# Antibody Fv variants against bacterial MsrA

The target was bacterial peptide methionine sulfoxide reductase MsrA: MIRHLLPLLFVSLAACAKPDTTESTNMETKAKTELATFGAGCFWCVEAVFEGLDGVHDVQSGYMGGEVKDPTYREICSGLTGHAEVIQIQFDPETVSYETLLDWLWRSHDPTTLNRQGADTGTQYRSAIFTHSDVQQKAAEASKIAAQPAFKDPIVTEITPASTFYPAEAYHQDYYKLNPNAPYCQVVIKPKLKKLELE

The starting Fv, with each chain numbered sequentially: VH: EVQLVESGGGLVQPGRSLRLSCTASGFTFSKSWMDWVRQAPGKGLEWVAEIGSKNAPYHTEYAESVKGRFTISRDDSKSIVYLQMNSLRTEDTALYYCTRTFGPETGPGTLGGFDVWGKGTTVTVSS VL: DIQMTQSPSSVSASVGDRVTITCRASQSINSYLNWYQQKPGKAPKLLIYKASNLQSGVPSRFSGSGSGTDFTLTISSLQPEDFASYFCQQVRGPVITFGGGTKVEME

Predicted structure:
């Protein structure tokens, strides 16, 4: 499947190209996927971390957890909508477990700073796990406890049932892939990916 | 004494380029969103472009009438916002104001409120 | 884009009059509406933000109301310095738009 690339960006293209076929129409060709939704600061950064992982089929940037319907990026930047910047991950649980995605979450951000991620201050940058089932809720709580010894300060990550996911504007999707030479990508995202050995 | 001072306006022929500058003082520039608004002679206000703060990070938006021709940018170390105007048309003739969009201490309703304006710089596009 | 329809385009009034100006948005903007005053040859001045909040230094005779699509600016007792043009502005975004303006002029 070819990922929908937005034509708004003229700087450069890095195309990754597609599937099949066809249709063998039977159940053995049908992939079963699951959703995971995380907030861990600027969603451009979080998207870049997860979109390269094996078993992750899709990563969408968006907003979740607040009361404002159909929020715009401008509204979100106020810090007052109650929404977090999130990514929503469509993954194959036979290839990558939810617990493995949680391990990547803890490795990829500072979960000890309330309503902040580095220099990015505001409720939209909060550390959050939005769970899609009771199984995910239990796994997230256990993972948070298990991760605590790696941090000097208490993990403050919110763990709460998922609510409506509002996709971010098309310009925000696949931002790192489409804009690798942008200043933010060079200064912030690329060093993080190198530290995580994802590039 | 919060202040915005625009410069770079002038008379140019259609199809040419100009770059406007807006120098800011008296506030924490890197935390503010900045906008350009124009007003043709005897007409109302038209929003042109916006650039977000460092935390946004530097997100830009453009009015449809200028998209692809104008580029907003900023230099936080100098407290300057720029408007690069390419392929100018006669309908771009206006007084161009620089504005501050948001004082971060004023609360939720002020993101997008233009609480500081410069005096403007005039752009005339004529043969 | 969200279109702002402002009315009336002009109003003639006397000092002491109550003046009401309206804006209608083409779709809901919640309360993300601002009002500006502009005198000839001067930059606009912010009066009201988020539909009903009075900007610092603005006289209490100015008030704003509304939410969703219909908004009103009221001047309860017009003063000589209030003869000016007034503009509404939606800031729900991502594209910002102004109303066409209302000129308040001396009768």

Nothing was assayed; all structures and effects on binding were a model's predictions.

## Heavy Pro108Val + light Arg92His

Heavy Pro108Val + light Arg92His ranked level with the starting design, which remained the incumbent. In CDR-L3, arginine had only grazed target Asp70 and Thr72, whereas histidine formed hydrogen bonds with Thr72 and Glu75. In CDR-H3, valine lost most of proline's contact with target Leu80. The gain and loss may have cancelled.

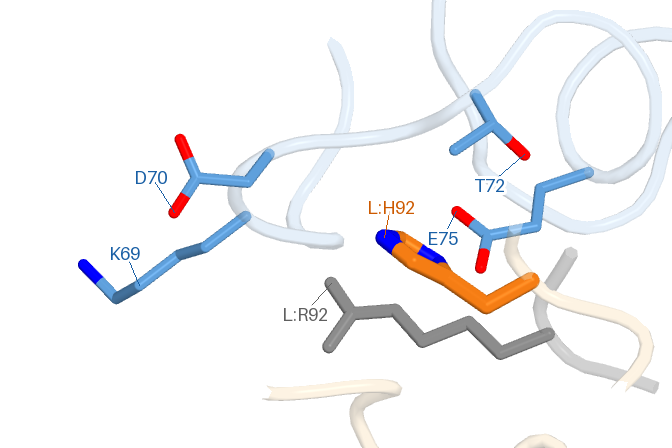
Light Arg92His near target Asp70, Thr72 and Glu75, with the old side chain gray, the new one orange and target residues blue. Each close-up shows one of several predicted models, with close polar atoms joined by dashes; the text counts only contacts that most of the models share.

## Heavy Pro57His

Heavy Pro57His, in CDR-H2, was predicted to boost binding greatly, and this mutant became the incumbent. Proline had rested against target Trp44 and Tyr184. Histidine kept those contacts, reached Cys42 and Tyr125, and hydrogen-bonded to Asp120. Its ring probably suited this aromatic pocket by filling more space while offering the carboxylate a polar partner.

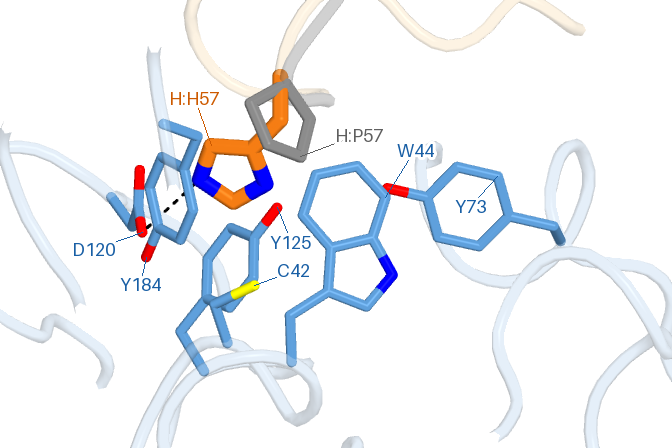
Heavy Pro57His among target Cys42, Trp44, Asp120, Tyr125 and Tyr184.

## Heavy Ala56Phe + His59Ile

The CDR-H2 pair heavy Ala56Phe + His59Ile ranked far worse than the incumbent and was dropped. Phenylalanine met target Cys77, but alanine's backbone hydrogen bond to Tyr73 disappeared. Isoleucine retained histidine's contacts with target Tyr73 and Tyr171 and added Trp44. Excess bulk at heavy 56 was a plausible cause, though neither mutation was tested alone.

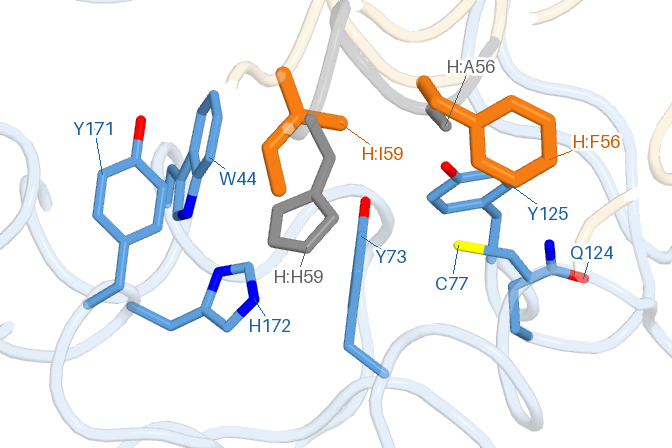
Heavy Ala56Phe + His59Ile with target Trp44, Tyr73, Cys77 and Tyr171.

## Light Val91Trp + Gly93Thr

Light Val91Trp + Gly93Thr was predicted to stabilize the complex and was carried forward. Both CDR-L3 positions had made only glancing contact in the incumbent. Now tryptophan lay against target Glu75, and the threonine backbone hydrogen-bonded to Arg74. The pose shifted, bringing heavy Trp33 against target Tyr73 and Arg74, and heavy Ala56 against Tyr73, while light Arg92 lost its hydrogen bond to Thr72 and salt bridge to Glu75. The benefit may have come partly from this repositioning.

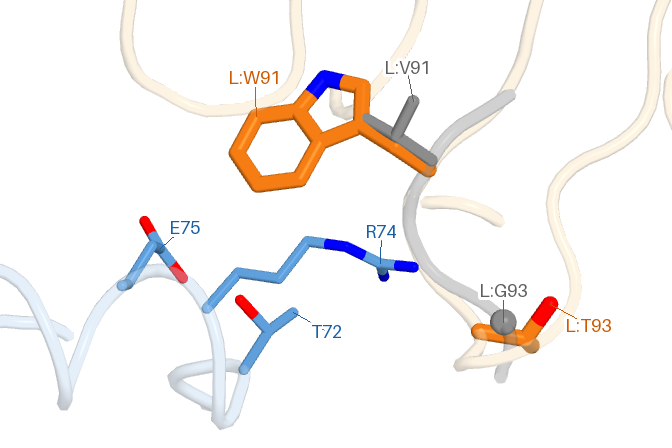
Light Val91Trp + Gly93Thr near target Thr72, Arg74 and Glu75, with the old binder overlaid on the new pose.

## Heavy Gly103Tyr + Thr110Ile

With heavy Gly103Tyr + Thr110Ile in CDR-H3, the mutant ranked better and replaced the incumbent. Neither original residue had held a lasting target contact, and the tyrosine also made none. Isoleucine reached target Leu80, while heavy Phe102 moved from target Ser78 to Arg74. The hydrophobic pairing with Leu80 offered a likely explanation, although an effect of tyrosine on loop shape remained possible.

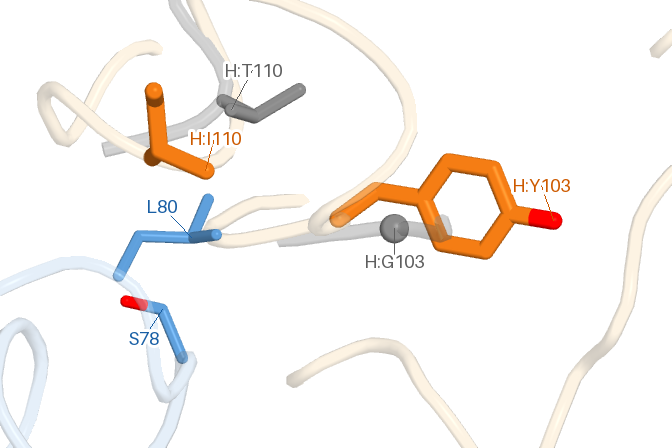
Heavy Gly103Tyr + Thr110Ile with target Ser78 and Leu80, the old binder superimposed on the new pose.

## Heavy Asn55Ala + His57Lys

Heavy Asn55Ala + His57Lys was predicted to impair binding and was not kept. Alanine preserved the backbone hydrogen bond to target Tyr125 but lost asparagine's bond to the Thr121 backbone. Lysine formed a salt bridge with target Asp120 and a hydrogen bond with Tyr125, yet no longer packed against either. The new charge pair apparently could not repay the combined losses.

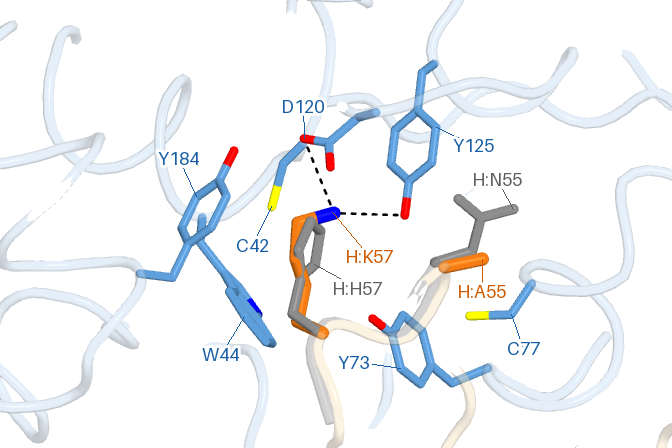
Heavy Asn55Ala + His57Lys beside target Trp44, Asp120, Tyr125 and Tyr184.

## Heavy His57Lys + Ile110Val

Combining heavy His57Lys + Ile110Val gave a mutant that ranked worse, so the incumbent stayed. Lysine again traded some of histidine's packing for polar bonds to target Asp120 and Tyr125, and the shorter valine fell out of contact with Leu80. Either loss could have mattered, since lysine was never tried by itself.

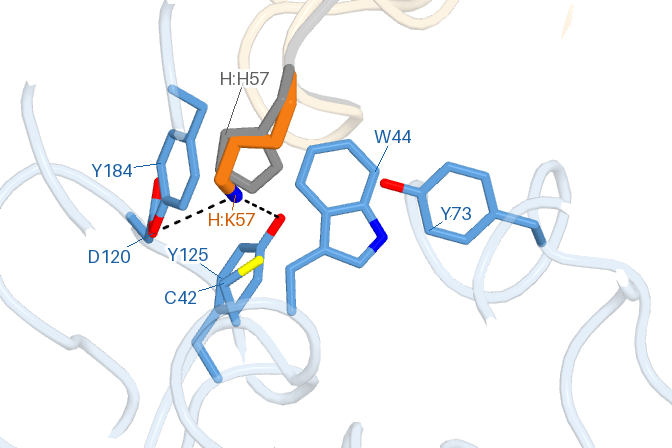
Heavy His57Lys with target Cys42, Trp44, Asp120, Tyr125 and Tyr184.

## Light Thr93Gly

The reversion light Thr93Gly was predicted to diminish binding, and threonine was retained. The backbone hydrogen bond to target Arg74 survived, and light Arg92 even gained one to the target Asp70 backbone, so the contacts did not explain the result. Glycine may have made CDR-L3 more flexible and costlier to order.

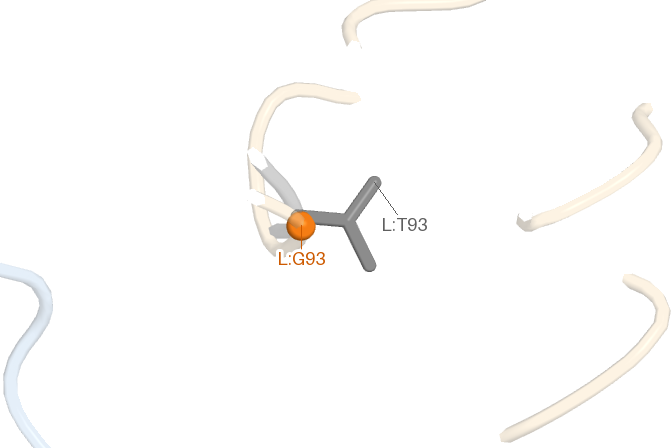
Light Thr93Gly, with no target residue near enough to draw.

## Light Arg92Tyr

Light Arg92Tyr ranked worse and was set aside. Tyrosine, like arginine, only brushed target Asp70 and Thr72, but heavy Ile110 lost its contact with Leu80. That indirect loss may have contributed, as may the removal of a positive charge near acidic target residues.

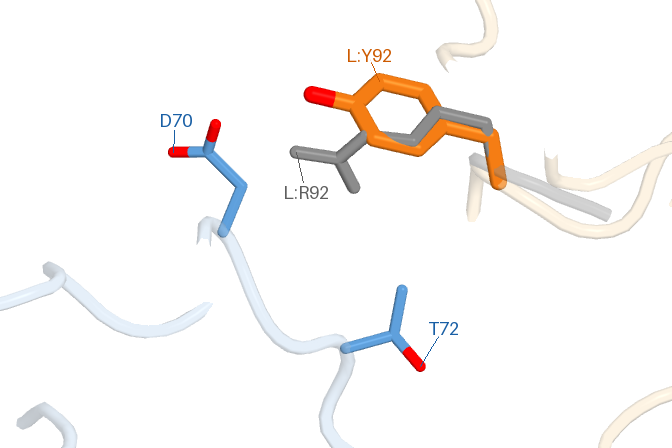
Light Arg92Tyr beside target Asp70 and Thr72.

## Heavy Thr106Gly + light Thr93Gly

Heavy Thr106Gly + light Thr93Gly was predicted to destabilize the complex, leaving the incumbent in place. Heavy 106, in CDR-H3, had no persistent target contact in either form, and light 93 kept its backbone bond to target Arg74. Light Arg92 gained contacts with target Asp70 and Thr72, while heavy Ile110 left Leu80. Because light Thr93Gly had already ranked worse alone, the heavy mutation's share was unclear.

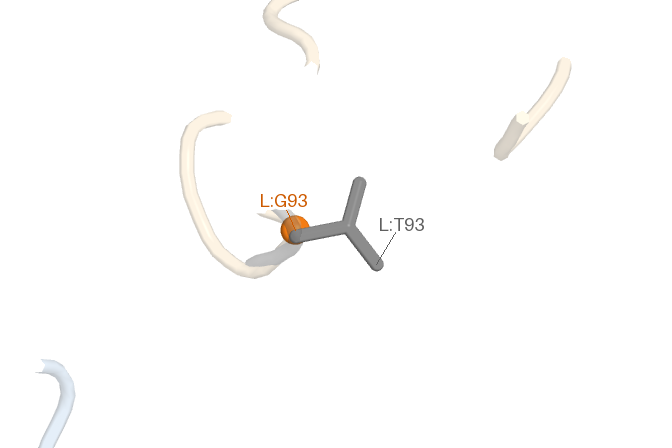
Light Thr93Gly, shown without target residues because none lay close enough.

## Heavy His59Leu

Heavy His59Leu left predicted binding essentially unchanged and was not adopted. Leucine kept the contacts with target Tyr73 and Tyr171 and added Trp44, while heavy Ala56 lost its backbone hydrogen bond to Tyr73. This tolerance suggested that the earlier Ala56Phe + His59Ile penalty arose more from phenylalanine's bulk than from losing histidine or that bond.

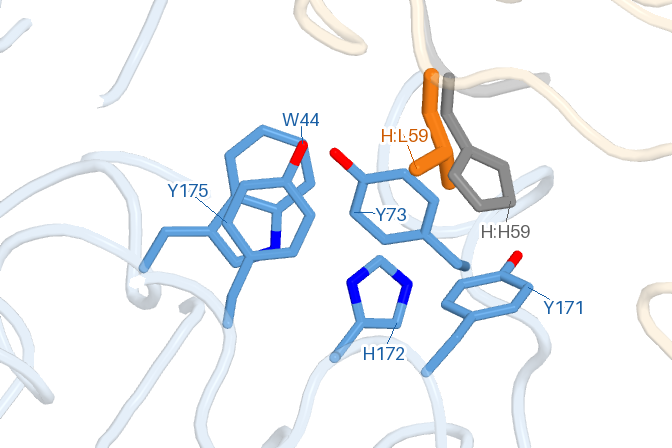
Heavy His59Leu among target Trp44, Tyr73 and Tyr171.

## Heavy Thr101Leu + light Trp91Val

Heavy Thr101Leu + light Trp91Val was predicted to improve binding and became the incumbent. In CDR-H3, leucine settled against target Arg74, where threonine had made no stable contact. The restored light valine exchanged tryptophan's contact with target Glu75 for a backbone hydrogen bond to Arg74. Heavy Tyr103 took over from Phe102 against target Arg74, also bonding to its backbone and touching Ser78. A closer fit around the arginine probably helped, but neither mutation could take sole credit.

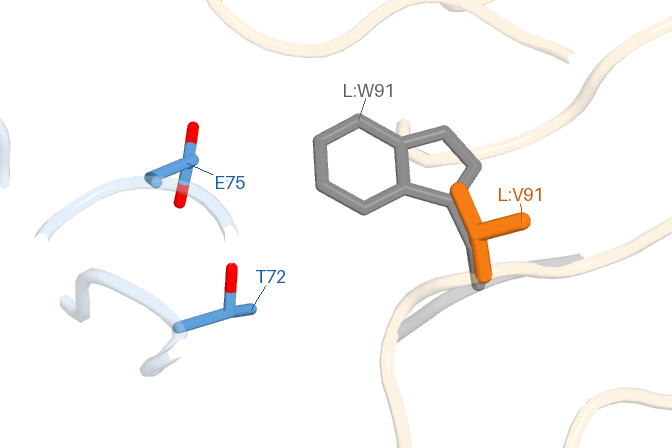
Light Trp91Val near target Thr72 and Glu75.

## Heavy Leu101Ile

The heavy Leu101Ile mutant ranked about the same, and leucine stayed. Both isomers lay against target Arg74, suggesting that a medium-sized hydrophobic side chain mattered more here than its branching.

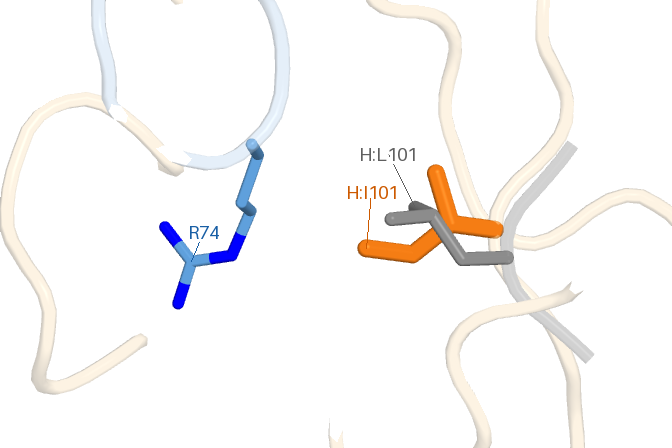
Heavy Leu101Ile beside target Arg74.

## Heavy Leu101Glu

Heavy Leu101Glu was predicted to diminish binding sharply and was discarded. Despite its complementary charge, glutamate formed no salt bridge with target Arg74 and scarcely touched it. Heavy Tyr103 also lost its hold on target Arg74 and Ser78, although light Arg92 gained a hydrogen bond to Asp70. The position seemed to need nonpolar packing, and an unpaired carboxylate may have been costly to desolvate.

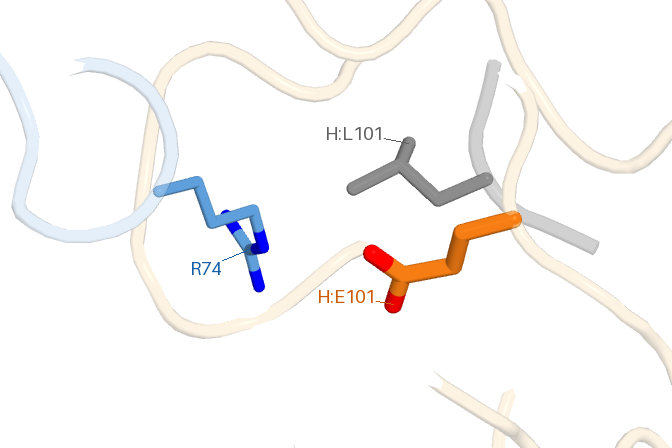
Heavy Leu101Glu beside target Arg74.

## Heavy Ala56Phe + Leu101Tyr

Heavy Ala56Phe + Leu101Tyr ranked far worse, and the incumbent stood. Phenylalanine kept alanine's contact with target Cys77 but lost Tyr73, while tyrosine only skimmed Arg74. Heavy Trp33 lost its packing against target Tyr73 and Arg74, as did heavy Glu50 against Arg74. New contacts from heavy Tyr103 and light Arg92 did not compensate. One or both rings probably crowded the interface.

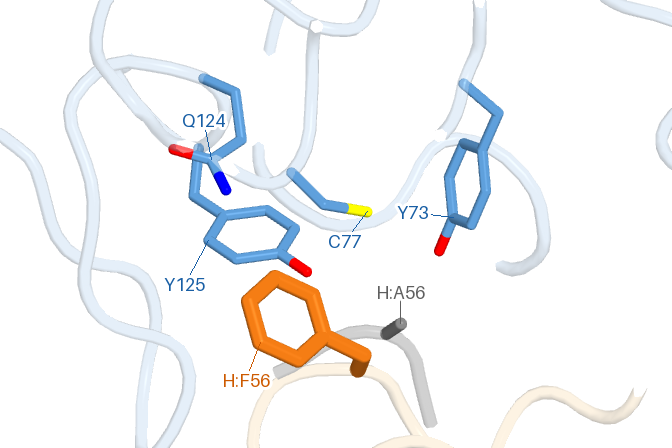
Heavy Ala56Phe with target Tyr73, Cys77, Gln124 and Tyr125.

## The final design and what the predictions favored

The best design came from the heavy Thr101Leu + light Trp91Val step and ranked far better than the start. It carried heavy Pro57His + Thr101Leu + Gly103Tyr + Thr110Ile and light Gly93Thr, with light 91 back at valine.

Final sequence: VH: EVQLVESGGGLVQPGRSLRLSCTASGFTFSKSWMDWVRQAPGKGLEWVAEIGSKNAHYHTEYAESVKGRFTISRDDSKSIVYLQMNSLRTEDTALYYCTRLFYPETGPGILGGFDVWGKGTTVTVSS VL: DIQMTQSPSSVSASVGDRVTITCRASQSINSYLNWYQQKPGKAPKLLIYKASNLQSGVPSRFSGSGSGTDFTLTISSLQPEDFASYFCQQVRTPVITFGGGTKVEME

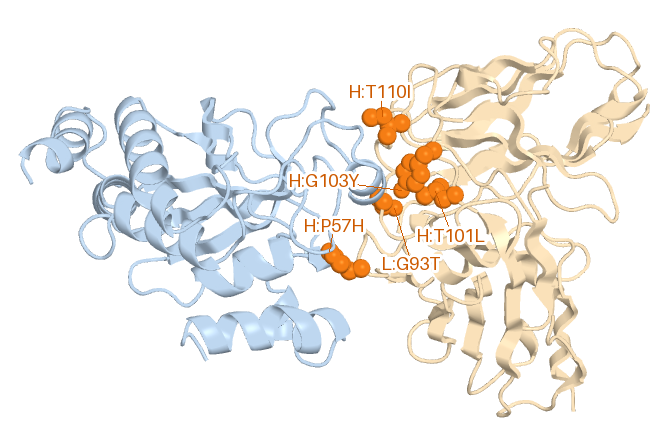
The final complex, with the target pale blue, the binder pale orange and side chains that differ from the start as orange spheres.

The confidently predicted interface centered on target Arg74 and its helical neighbors. Heavy Glu50 supplied the salt bridge, while heavy Trp33, Leu101, Tyr103 and Leu111 and light Ile96 packed around the arginine, and the backbones of light Val91, Thr93 and Pro94 hydrogen-bonded to it. Here the predictions favored leucine or isoleucine at heavy 101, threonine over glycine at light 93, and arginine over tyrosine at light 92.

The clearest single gain was histidine at heavy 57, which combined packing in the target's Trp44, Tyr125 and Tyr184 pocket with a hydrogen bond to Asp120. Nearby, heavy 59 accepted histidine or leucine. On the weaker evidence of paired mutations, the predictions also favored asparagine at heavy 55, a small alanine at heavy 56, and isoleucine at heavy 110 to reach target Leu80.

The predictions argued against glutamate at heavy 101 and, less directly, against large aromatics at heavy 56 or 101 and lysine at heavy 57. Overall, they favored close packing around the target's charged residues over simply adding opposite charges.